# Side-chain replacements in a minibinder for a thioredoxin-like protein

The target is a thioredoxin-like fold domain-containing protein from Latilactobacillus.

Target sequence: MDISIIKSDQVTTEGGIVIGHPEAPVTFVEFLNLACPYCRKWFLKSEEQLTKAVEAGQVRRIIKPYNKDKDDLLIGNLAHTYLPFDQPAIALNAIHFLYTHQKTWRPDLSDSEFDKYMQANLKLSPLDNTVQLAAIVDEAQAANIKFVPTIIAGEHIFDESITPEELDMILQAQ

Starting binder sequence: SREANMKEFKTLYEIYFELMLDAGVSEEEAKRVLEKIREKLREKYGPDPNEIVIYKFQLAVGKFIEEWEEAQQ

Every structure and binding outcome described here is a computational prediction, not a measurement.

## Tyrosine 55 to asparagine, glutamine 58 to tyrosine

How do these helix 3 replacements compare with the reference, the best design so far and initially the starting binder?

Prediction: They are strongly disfavored by the calculation. In the reference, binder Tyr55 hydrogen-bonds to target Glu47 and His96, and binder Gln58 to target Asn93 and the Ala89 backbone. The variant cannot be placed reliably, and neither replacement can be blamed alone.

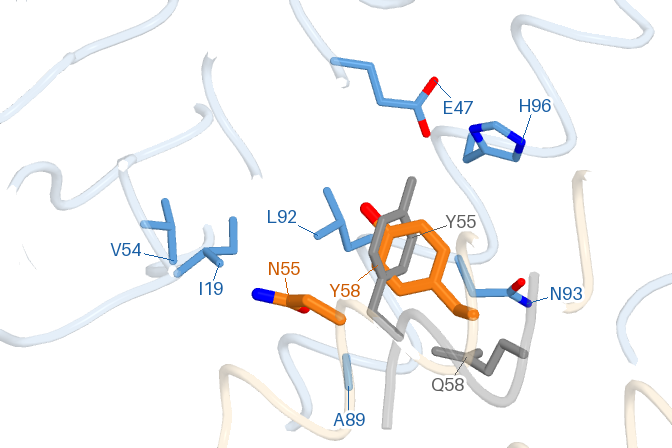
Tyrosine 55 to asparagine and glutamine 58 to tyrosine near target Glu47, Asn93 and His96, with old side chains gray, new ones orange and target residues blue. Only one of the repeated predictions is pictured each time, with dashes for its possible hydrogen bonds; a bond that most other predictions lack is treated as absent in the text.

## Glutamate 51 to valine

What happens when this helix 3 acid becomes small and nonpolar?

Prediction: The calculation strongly favors valine, which enters the reference. Binder Glu51 touched target Ile19 and hydrogen-bonded to the Gly20 backbone. Valine loses that bond but nestles against target Ile19, Pro88 and Ala89, a nonpolar patch that probably suits it better than a charge.

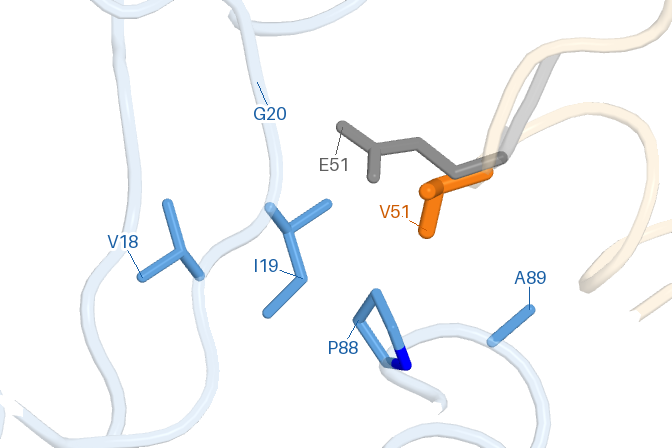
Glutamate 51 to valine beside target Ile19, Gly20, Pro88 and Ala89.

## Isoleucine 52 to arginine

How does a long, positive side chain fare next door?

Prediction: Arginine is strongly disfavored. Binder Ile52 rests against target Ile19, Thr51, Val54 and Glu55, whereas the variant has no dependable binding arrangement. This partly nonpolar surface may accommodate arginine's length and charge poorly.

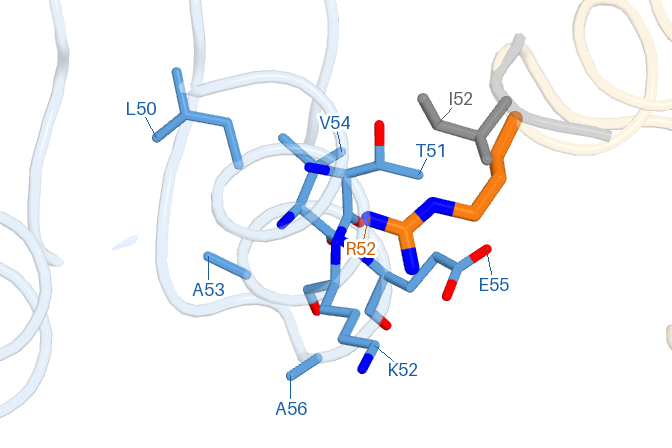
Isoleucine 52 to arginine, overlaid on the reference near target Thr51, Val54 and Glu55.

## Valine 51 to isoleucine, isoleucine 52 to tyrosine

What follows from enlarging both neighbors?

Prediction: The pair is disfavored by the calculation. Binder Ile51 keeps target Pro88 and Ala89 but loses Ile19. Binder Tyr52 retains isoleucine's partners, adding target Leu92 and a hydrogen bond to Arg61. Extra contacts evidently need not mean a better fit.

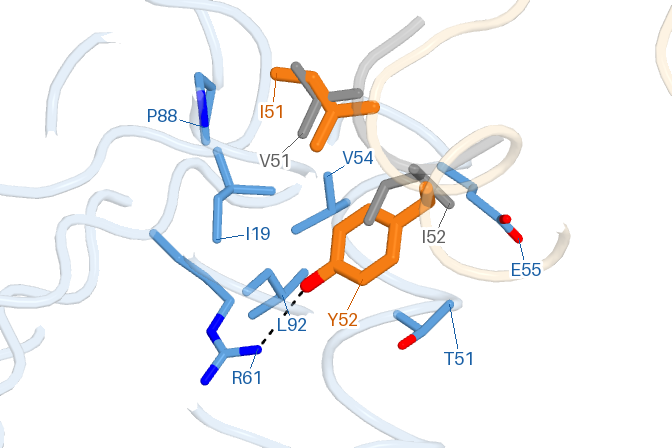
Valine 51 to isoleucine and isoleucine 52 to tyrosine among target Ile19, Arg61, Pro88 and Leu92.

## Tyrosine 16 to glutamate, glutamate 18 to methionine

Do these helix 1 replacements shift the balance?

Prediction: The calculation is essentially indifferent, so the reference stays. Binder position 16 loses its hydrogen bond to target Asn93, while position 18 goes from grazing target Lys123 to lying against it. The effects may cancel, or both may be small.

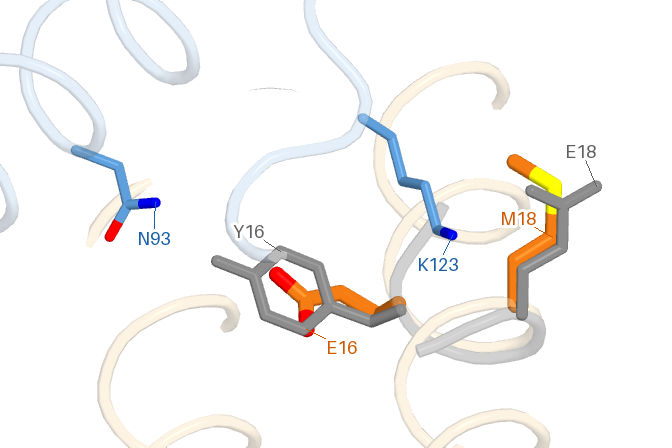
Tyrosine 16 to glutamate and glutamate 18 to methionine with target Asn93 and Lys123.

## Glutamate 18 to tryptophan

What does a large aromatic ring do here?

Prediction: The calculation disfavors it. Like glutamate, binder Trp18 only brushes target Lys123, so the contacts do not explain the decline.

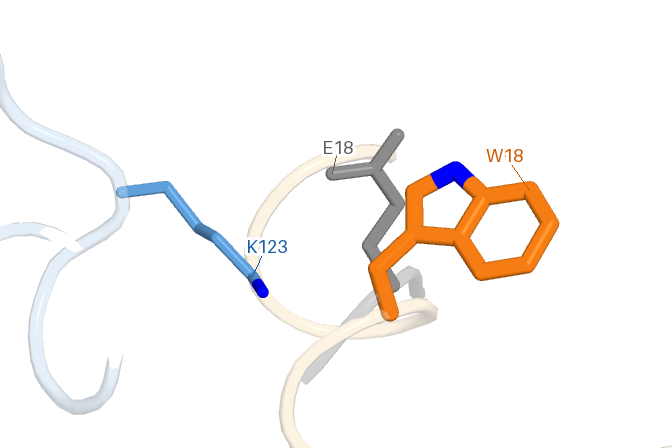
Glutamate 18 to tryptophan near target Lys123.

## Glutamate 8 to methionine

How does a flexible, nonpolar side chain fare early in helix 1?

Prediction: Methionine is disfavored. Binder Glu8 lies against target Gln87, Ala89 and Ile90, hydrogen-bonding to the backbone of Ala89 and Ile90. Methionine keeps the packing and adds target Pro88, but its fit may not repay the lost bonds.

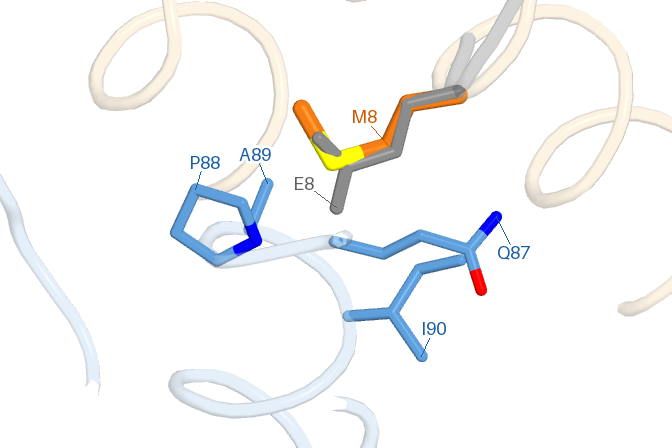
Glutamate 8 to methionine beside target Gln87, Pro88, Ala89 and Ile90.

## Tyrosine 16 to leucine, glutamine 58 to proline

What if helices 1 and 3 each lose a polar side chain?

Prediction: This variant is strongly disfavored by the calculation. Binder Tyr16 and Gln58 hydrogen-bond to target Asn93 in the reference, and no trustworthy complex emerges after their replacement. Proline may distort helix 3, although its effect is not isolated.

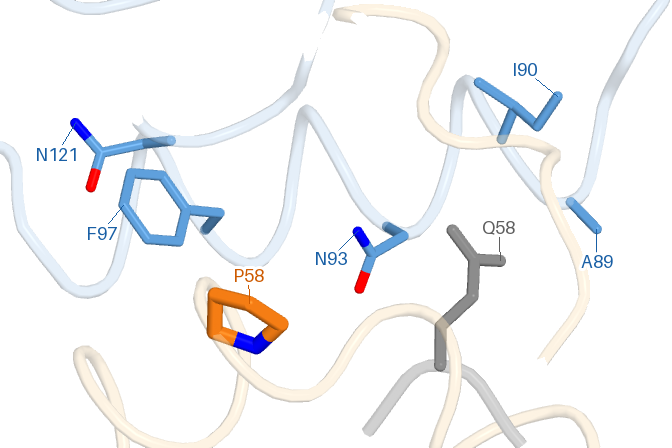
Glutamine 58 to proline, overlaid on the reference near target Ala89, Ile90 and Asn93.

## Glutamate 8 to leucine, valine 61 to alanine

How does leucine in helix 1 combine with a smaller residue in helix 3?

Prediction: The combination is favored and becomes the reference. Binder Leu8 gives up glutamate's backbone bonds and touches only target Ile90; binder position 61 has no lasting target contact before or after. Elsewhere, binder Tyr45 and Glu66 gain hydrogen bonds to target Glu55 and His101, respectively, while binder Thr11 leaves target Ile90 and binder Ile52 leaves target Ile19. The benefit may reflect this wider adjustment, and neither replacement earns sole credit.

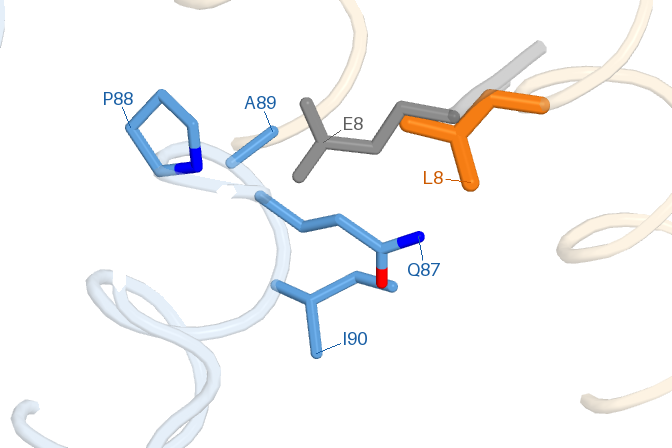
Glutamate 8 to leucine beside target Gln87, Ala89 and Ile90.

## Isoleucine 52 to threonine, lysine 56 to arginine

What comes of pairing a smaller, polar residue with a different positive one?

Prediction: The calculation strongly disfavors the pair. In the reference, binder Ile52 contacts target Thr51, Val54 and Glu55, and binder Lys56 forms a salt bridge with that glutamate. The variant's placement is uncertain. Reduced nonpolar packing is a plausible cause, though arginine may contribute.

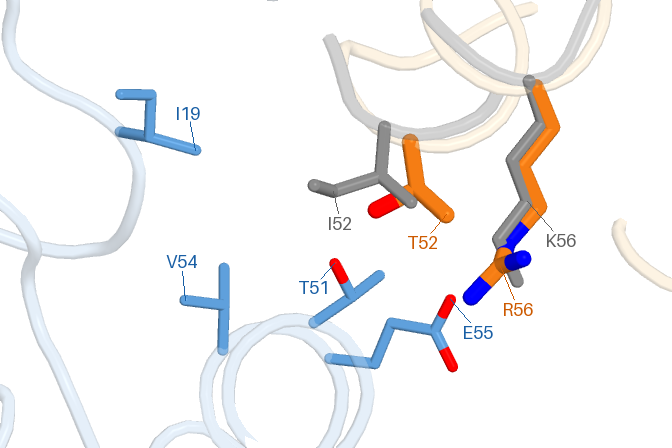
Isoleucine 52 to threonine and lysine 56 to arginine, overlaid on the reference near target Val54 and Glu55.

## Leucine 12 to alanine, alanine 23 to arginine

What if helix 1 loses bulk at one site and gains charge at another?

Prediction: Favored by the calculation, both replacements carry forward. Binder Arg23 hydrogen-bonds to target Asn121 and the Ala120 backbone, where alanine made no stable contact. Binder Ala12 only skims target Ile90, which leucine pressed against. Meanwhile, binder Leu8 gains target Gln87 and Ala89, and binder Ile52 regains target Ile19, though binder Tyr45 loses its packing against target Glu55. Arginine's reach, alanine's smaller size or both could be responsible.

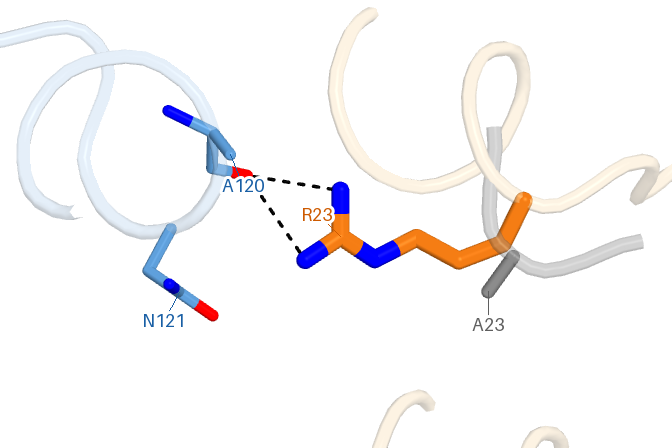
Alanine 23 to arginine with target Ala120 and Asn121.

## Glutamine 58 to phenylalanine

How does an aromatic ring compare with this amide?

Prediction: The ring is disfavored. Binder Phe58 touches target Ala89, Ile90 and Asn93 without glutamine's hydrogen bonds. Binder Leu8 also loses target Ala89, although binder Tyr55 gains packing against target Glu47. A rigid ring may fit too awkwardly to compensate for the amide.

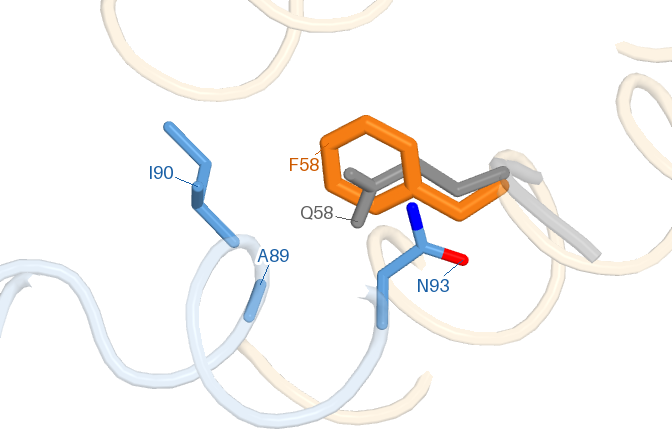
Glutamine 58 to phenylalanine beside target Ala89, Ile90 and Asn93.

## Leucine 19 to tyrosine

What does a hydroxyl-bearing ring change at this helix 1 site?

Prediction: The calculation disfavors tyrosine. Binder Leu19 sits against target Asn121 and Lys123. Tyrosine adds a hydrogen bond to that asparagine's backbone but loses the lysine, suggesting that packing against the lysine matters more.

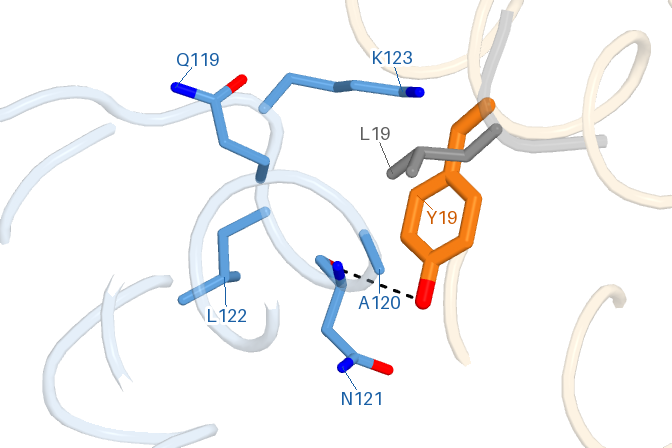
Leucine 19 to tyrosine near target Asn121 and Lys123.

## Lysine 56 to glycine, glutamine 58 to isoleucine

What results when helix 3 loses one side chain and another becomes nonpolar?

Prediction: The result is strongly disfavored. Binder Gly56 loses the salt bridge to target Glu55, and binder Ile58 meets target Ala89, Ile90 and Asn93 without hydrogen bonds. Binder Arg23 also loses its bond to target Asn121, and binder Tyr55 its contact with target His96. Glycine may additionally loosen the helix, but the causes cannot be separated.

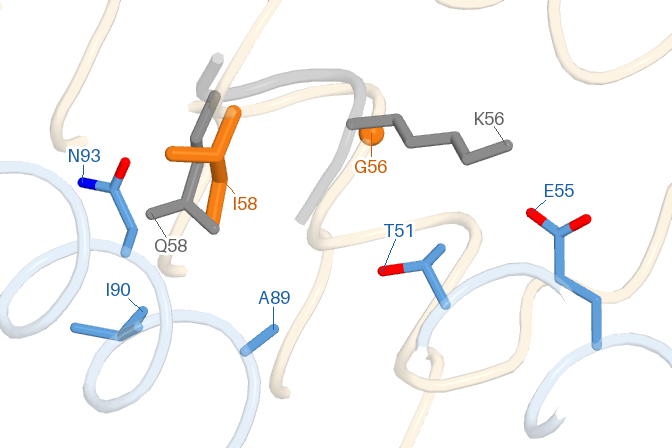
Lysine 56 to glycine and glutamine 58 to isoleucine with target Glu55, Ala89 and Asn93.

## Alanine 12 to aspartate

How does a short acid fare at this position?

Prediction: Aspartate is strongly disfavored by the calculation. Binder Ala12 lightly touches target Ile90, while the variant finds no convincing placement. A charge beside that nonpolar side chain is probably costly.

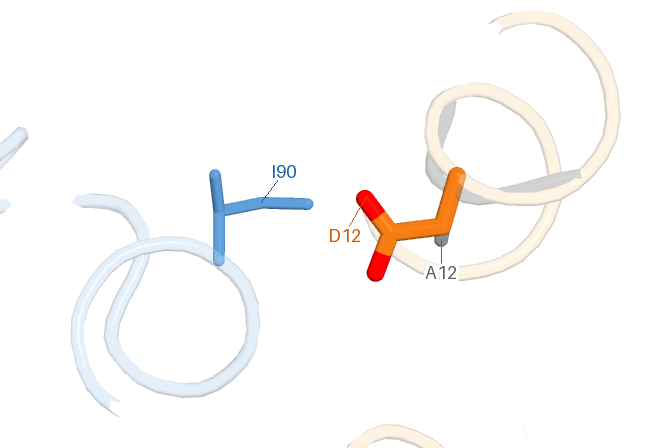
Alanine 12 to aspartate, overlaid on the reference near target Ile90.

## Asparagine 5 to aspartate, glutamine 58 to methionine

What happens when these amides become an acid and a flexible, nonpolar chain?

Prediction: The variant is neither favored nor disfavored, and the reference stands. Binder position 5 makes no persistent target contact either way. Binder Met58 loses glutamine's hydrogen bonds but stays against target Ile90 and Asn93. Unless aspartate compensates, those bonds seem dispensable when a flexible chain fills the space.

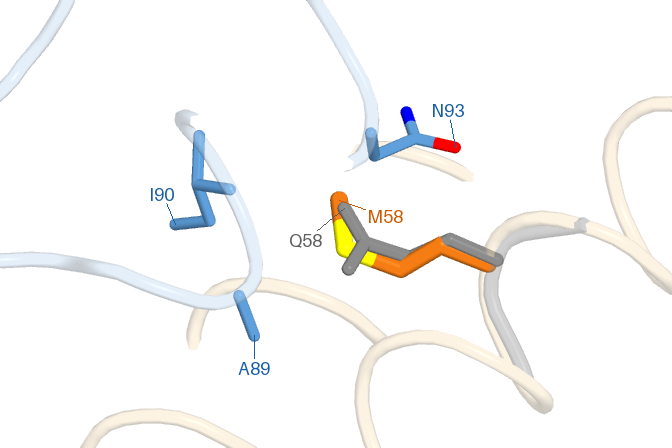
Glutamine 58 to methionine beside target Ala89, Ile90 and Asn93.

## What the target wants from a binder

The best design, strongly favored over the start and with a confidently predicted interface, carries glutamate 8 to leucine, leucine 12 to alanine, alanine 23 to arginine, glutamate 51 to valine and valine 61 to alanine.

Final sequence: SREANMKLFKTAYEIYFELMLDRGVSEEEAKRVLEKIREKLREKYGPDPNVIVIYKFQLAAGKFIEEWEEAQQ

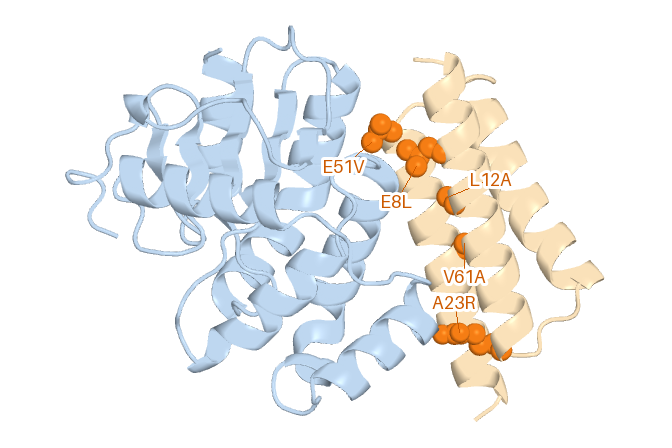
The final complex, with the target pale blue, the binder pale orange and side chains differing from the start as orange spheres.

On binder helix 3, the predictions favor compact nonpolar residues: Val51 against target Pro88 and Ala89, and Ile52 against target Ile19 and Val54. Binder Tyr55 and Lys56 supply a hydroxyl for target Glu47 and a positive charge for target Glu55, though neither is varied alone. Binder position 58 appears to suit flexible glutamine or methionine beside target Asn93.

On binder helix 1, they favor Leu19 against target Asn121 and Lys123. Paired replacements also support binder Leu8 and small Ala12 near target Ile90, and a long hydrogen-bond donor, binder Arg23, reaching target Ala120 and Asn121.

The predictions argue against acids at binder positions 12 and 51, arginine at 52, methionine at 8, and the aromatic rings tried at 18, 19 and 58. Less directly, they discourage glycine or proline within helix 3.